Q: I have a nanobody design and its target, an HD domain-containing protein from Bacteroidota.

The target: MEILQENHIAIWEEAKEFLTIRDNDVHTLHSYQLVKLLLDWHAEADREVCLLAIMLHDTGWSRIPEDKILKAFGPNNQYPELTRAHEVYGMEIALGLLEKHGYSKEFIAQVTAIIDGHDTTAEARSLEDSLVKDADKLWRYTPHGVATIGKWFEIEKAEVLDILDGHVLPKLLTPYGKWLAKSFLEVSYTELNASKLIKQ

The starting design: EVQLVESGGGVVQPGRSLRLSCAASGFEVFIRSLHWVRQAPGKGLEWIGNINAWGKIKYNPSLKSLVTISRDDSTNTLYLQMNSLRAEDTAIYYCARQAYIGGKFELAYWGKGTLVTVSS

How does the nanobody sit?

A: In CDR1, its Glu28, Phe30 and Ile31 gather around target Lys71. In CDR2, Trp54 lies against target Pro75, Phe153, Ile163 and His167, while CDR3 runs along the target loop from Glu154 to Glu156. Binder Arg32 and Arg97 both form salt bridges with that Glu154. Numbering is sequential along each chain and follows no antibody scheme. All structures and outcomes here are predicted, and none is measured.

Q: Would the F105L variant, altered in CDR3, be a stronger or a weaker candidate for binding?

A: Much stronger, the prediction says, so it becomes the incumbent, the design that the next step builds on. Leucine rests against target Glu154, Ile155 and Glu156, just as phenylalanine does. The contacts don't explain the gain, though a smaller, branched side chain may fit this loop better.

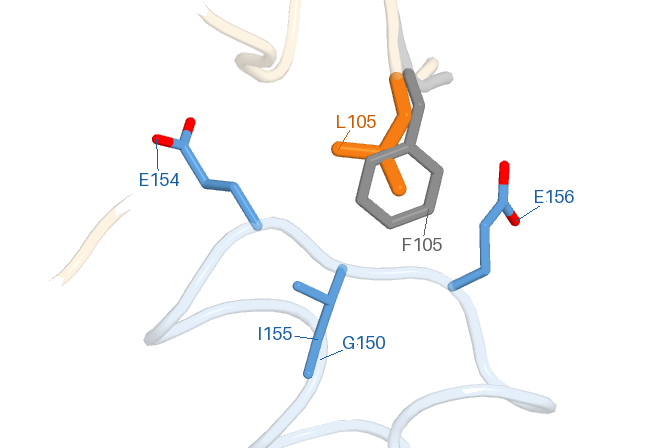
F105L, with the old side chain in gray, the new in orange, and target Glu154, Ile155 and Glu156 in blue. These views use one predicted model apiece and draw its polar contacts as dashes; the discussion ignores those that don't recur across predictions.

Q: What is the net effect on binding when the incumbent takes L105H?

A: A large predicted loss, so Leu105 stays. Histidine touches the same residues and adds a hydrogen bond to the backbone of target Ile155. That bond may not repay the cost of taking a polar ring out of water.

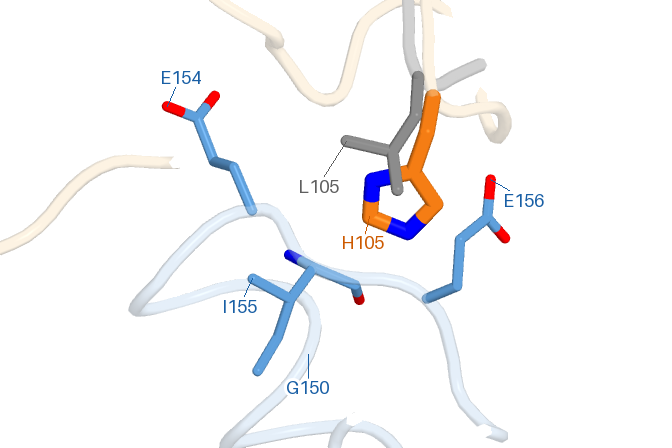
L105H beside target Glu154, Ile155 and Glu156.

Q: If I31L were adopted in CDR1, would it be worth keeping?

A: Not especially; predicted binding barely changes, and Ile31 remains. In the incumbent, isoleucine contacts target Lys71 and Phe153. Leucine keeps Lys71 and trades Phe153 for Leu70, apparently an even exchange of hydrophobic partners.

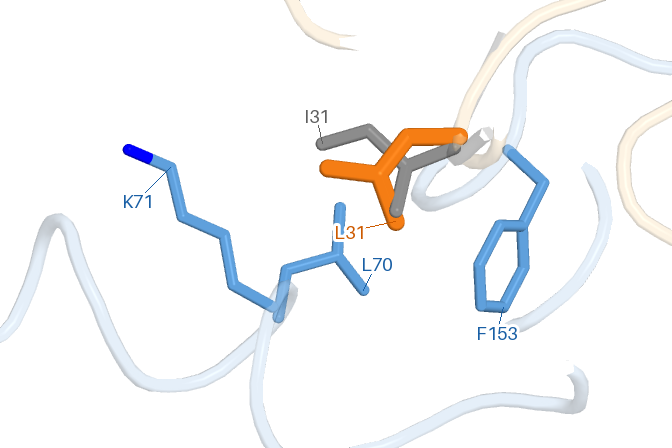
I31L among target Leu70, Lys71 and Phe153.

Q: Would S33I, also in CDR1, make a stronger or a weaker candidate?

A: Far weaker, by prediction, and it is dropped. Serine only grazes target Glu154 and Ile155, whereas isoleucine presses against Ile155. Added contact can mean crowding, which may be the case here.

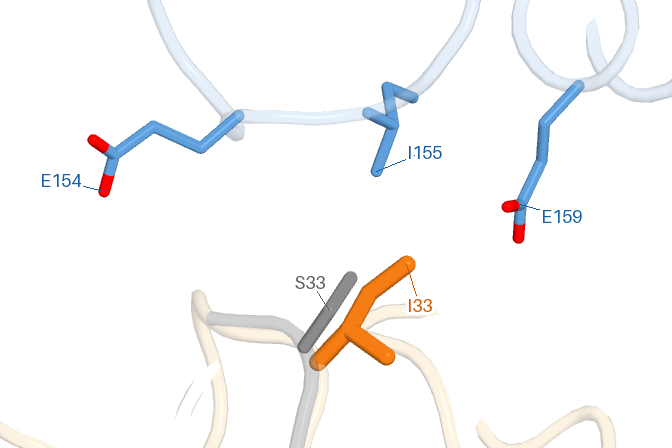
S33I near target Glu154, Ile155 and Glu159.

Q: What does the mutation I31T do to binding overall?

A: It brings a large predicted loss. Isoleucine's packing against target Lys71 and Phe153 fades to a light touch. Threonine is also branched, but probably too short and polar for this patch.

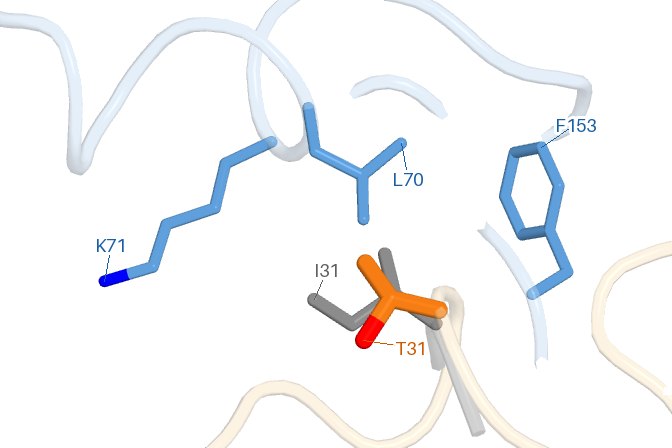
I31T with target Leu70, Lys71 and Phe153.

Q: Would I31P be worth keeping?

A: No, predicted binding falls sharply, so Ile31 stays. Proline contacts target Leu70 and Phe153 but lets go of Lys71, and binder Trp54 loses target His167. Proline's ring restricts the backbone, so it may reshape CDR1 and shift how the nanobody sits.

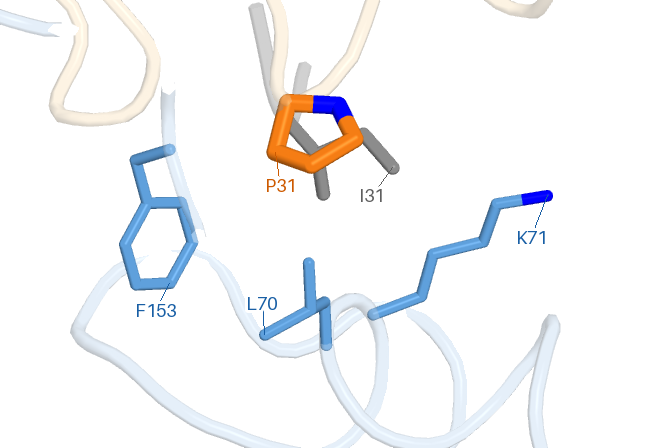
I31P beside target Leu70, Lys71 and Phe153.

Q: Is the Y100N variant, in CDR3, stronger or weaker?

A: Neither; it is predicted to be about equivalent, and Tyr100 is retained. Asparagine gives up the packing against target Glu154 but keeps the hydrogen bond to it. That bond comes from the binder's backbone, which may explain the tolerance.

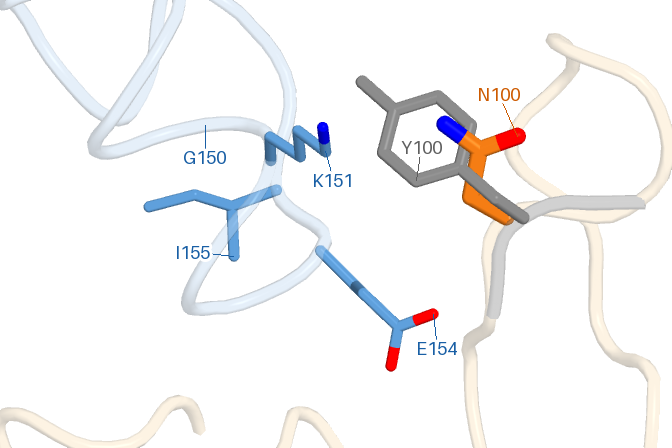
Y100N near target Lys151, Glu154 and Ile155.

Q: What is the net effect of R97Q, at the base of CDR3?

A: A loss in predicted binding, so arginine stays. Its salt bridge with target Glu154 gives way to a faint contact. Glutamine is shorter and neutral, and presumably cannot replace the charge pairing.

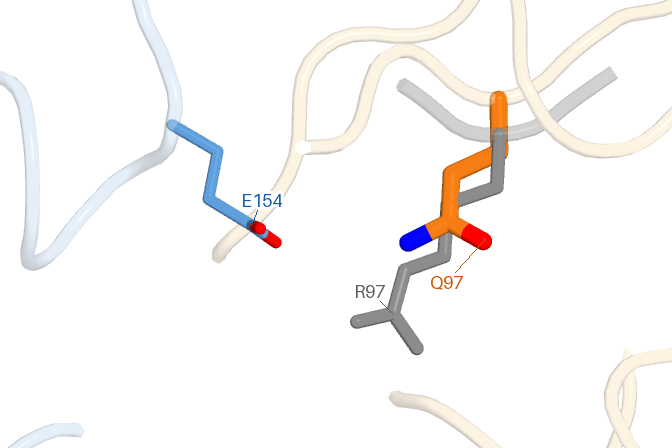
R97Q beside target Glu154.

Q: Would A99R, in the same loop, be worth adopting?

A: No, binding is expected to decline. Alanine and arginine both merely brush target Glu154, so the added charge finds no salt bridge. The contacts leave the decline itself unexplained.

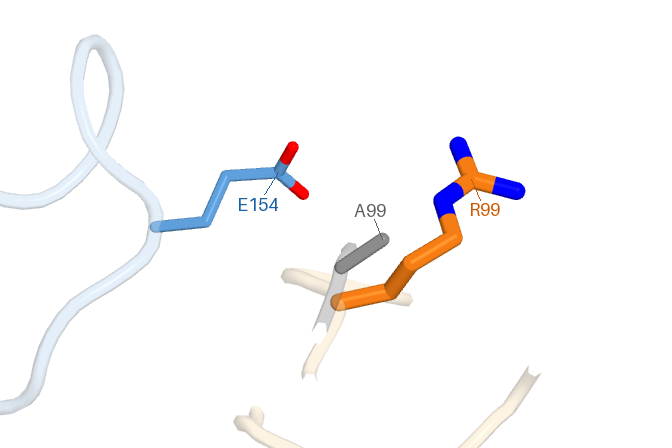
A99R near target Glu154.

Q: Would S33V give a stronger or a weaker candidate?

A: Stronger, by prediction, and it joins Leu105 in the incumbent. Valine keeps serine's light contact with target Glu154 and Ile155 and also skims Phe153. It plausibly fills a small hydrophobic space that isoleucine overfills.

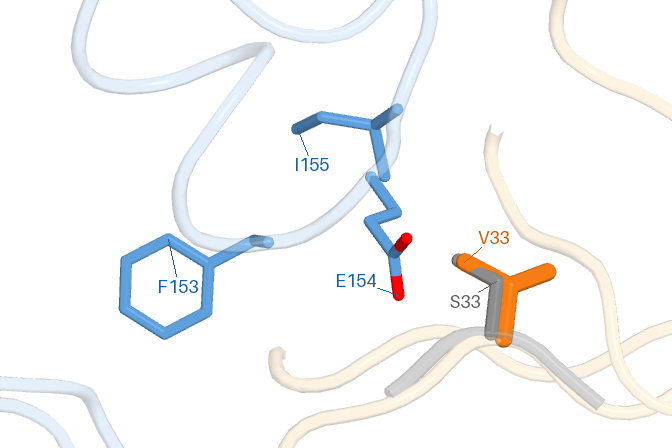
S33V beside target Phe153, Glu154 and Ile155.

Q: How does binding change when the incumbent takes N52R in CDR2?

A: A net loss is predicted, so Asn52 stays. Both residues lie against target Glu159, with arginine turning a hydrogen bond into a salt bridge. However, binder Trp54 loses target His167, suggesting that the longer side chain disturbs its neighbor.

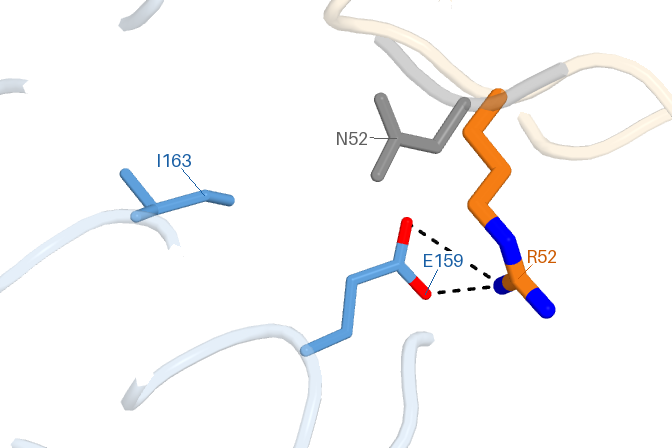
N52R with target Glu159 and Ile163.

Q: If V33H were adopted, would it be worth keeping?

A: No, predicted binding drops steeply, and Val33 stays. Valine's light contacts give way to firm packing against target Ile155. Isoleucine packs there too, which supports the idea that room is limited.

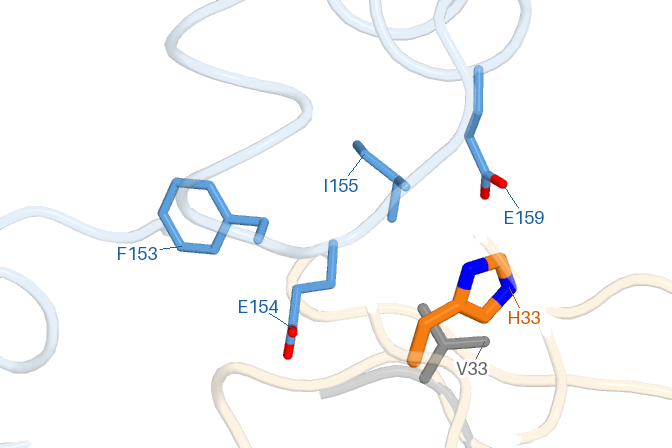
V33H near target Phe153, Glu154, Ile155 and Glu159.

Q: Would the R97D variant be stronger or weaker?

A: Much weaker, in the prediction, so Arg97 is kept. The salt bridge with target Glu154 disappears, and aspartate finds no lasting partner. Binder Arg32 also loses its hydrogen bond to the backbone of target Trp152, and binder Asn52 its packing against target Glu159. Repulsion from Glu154 could explain why this costs more than glutamine does.

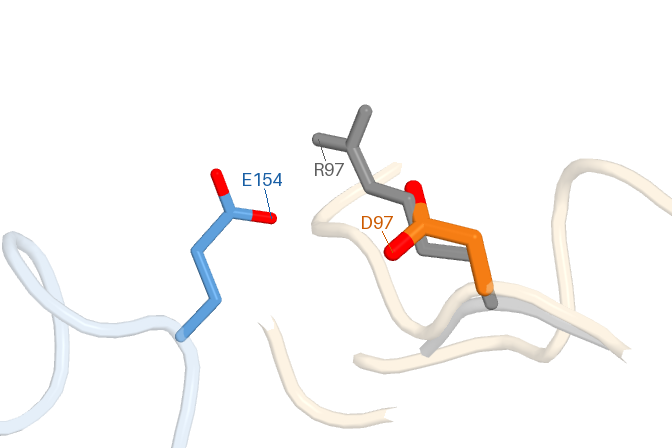
R97D with target Glu154.

Q: What is the net effect of K58T in CDR2?

A: Essentially none is predicted, and Lys58 remains. Lysine only just reaches target Glu159 and threonine makes no consistent contact, so there seems little to lose.

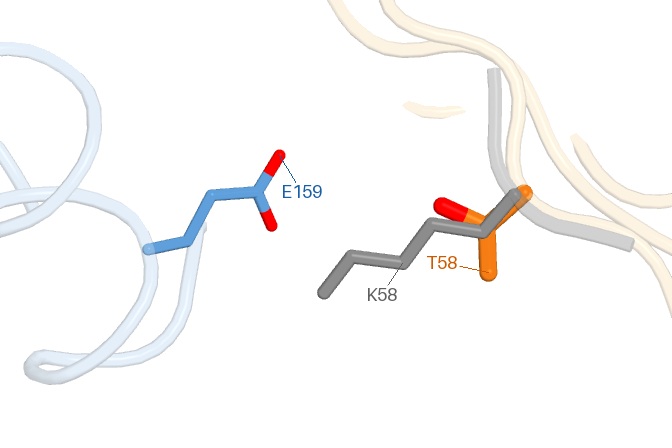
K58T near target Glu159.

Q: Is W54M a mutation to keep?

A: No, modelled binding declines greatly. Methionine retains target Pro75, Ile163 and His167 but loses Phe153 and Ile155. A backbone hydrogen bond gained between binder Ala53 and target Asn76 doesn't compensate. Tryptophan's broad ring probably spans this surface as a thin chain cannot.

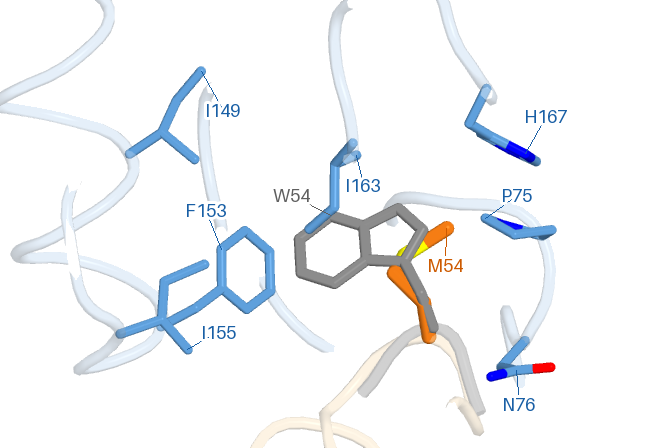
W54M among target Pro75, Phe153, Ile155, Ile163 and His167.

Q: Would F30I, in CDR1, make a stronger or a weaker candidate?

A: Weaker, as computed, so Phe30 stays. Isoleucine keeps target Gln78 but exchanges Lys71 for Asn76, to which the backbone of binder Ala53 again bonds. A flat ring may cover the hydrocarbon stem of that lysine better.

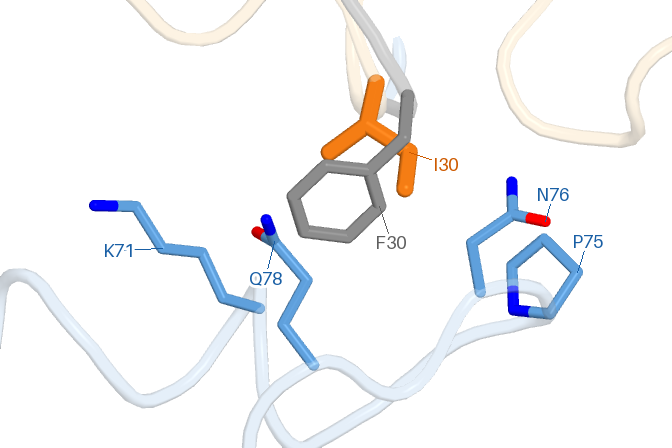
F30I beside target Lys71, Asn76 and Gln78.

Q: What does L105M do to binding overall?

A: It gives a predicted loss, and leucine is retained. Methionine meets the same target stretch, Glu154 to Glu156, but binder Tyr100 stops packing against Glu154. The more flexible side chain may seat CDR3 less well.

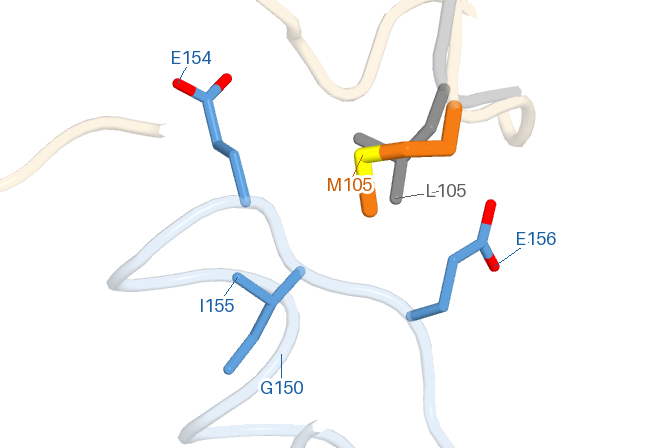
L105M with target Glu154, Ile155 and Glu156.

Q: If K56I were adopted in CDR2, would it be worth keeping?

A: Yes, predicted binding improves, and it enters the incumbent. Lys56 pairs with target Asp162 in the starting design, but by this step has no stable contact. Isoleucine settles against target His167, plausibly extending the patch that binder Trp54 covers. Binder Glu28 also gains contact with target Tyr79.

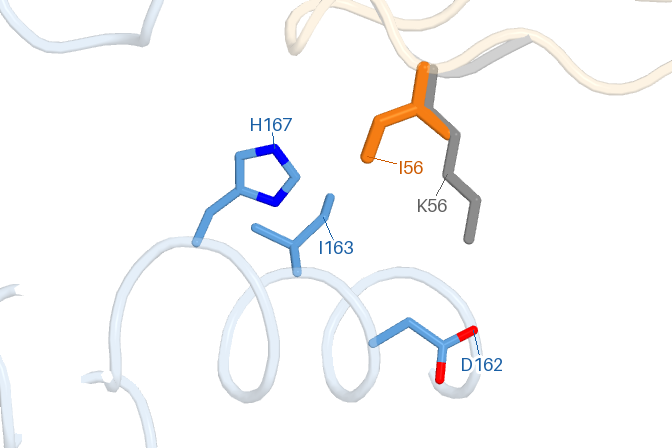
K56I beside target Asp162, Ile163 and His167.

Q: Which design ranks best overall?

A: The S33V/K56I/F105L variant, which is predicted to bind far better than the start and has a confidently modelled interface.

Its sequence: EVQLVESGGGVVQPGRSLRLSCAASGFEVFIRVLHWVRQAPGKGLEWIGNINAWGIIKYNPSLKSLVTISRDDSTNTLYLQMNSLRAEDTAIYYCARQAYIGGKLELAYWGKGTLVTVSS

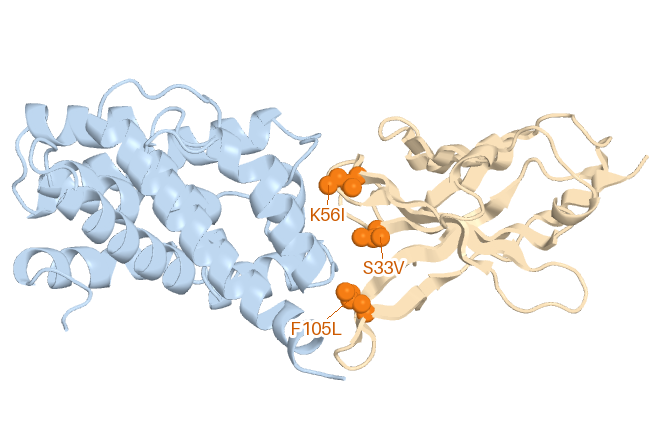
The whole final complex, with the target in pale blue, the binder in pale orange and the S33V/K56I/F105L side chains as orange spheres.

Q: What does this target want from a binder?

A: The predictions favor positive charge around target Glu154, supplied by binder Arg32 and Arg97 and accompanied by hydrogen bonds from Gln98 and the backbone of residue 100. They also favor tryptophan at binder position 54, spanning target Pro75, Phe153, Ile155, Ile163 and His167, with isoleucine alongside at 56.

Elsewhere on the binder, they favor hydrophobic side chains of a particular shape: phenylalanine at 30, isoleucine or leucine at 31, a small valine at 33 and leucine at 105. Positions 58 and 100 tolerate the substitutions tried.

They count against threonine or proline at 31, side chains bulkier than valine at 33, rings at 105, added arginine at 52 or 99, and a neutral or especially an acidic residue at 97. A new hydrogen bond or salt bridge appears to be worth less here than a side chain that fits and leaves its neighbors' contacts intact.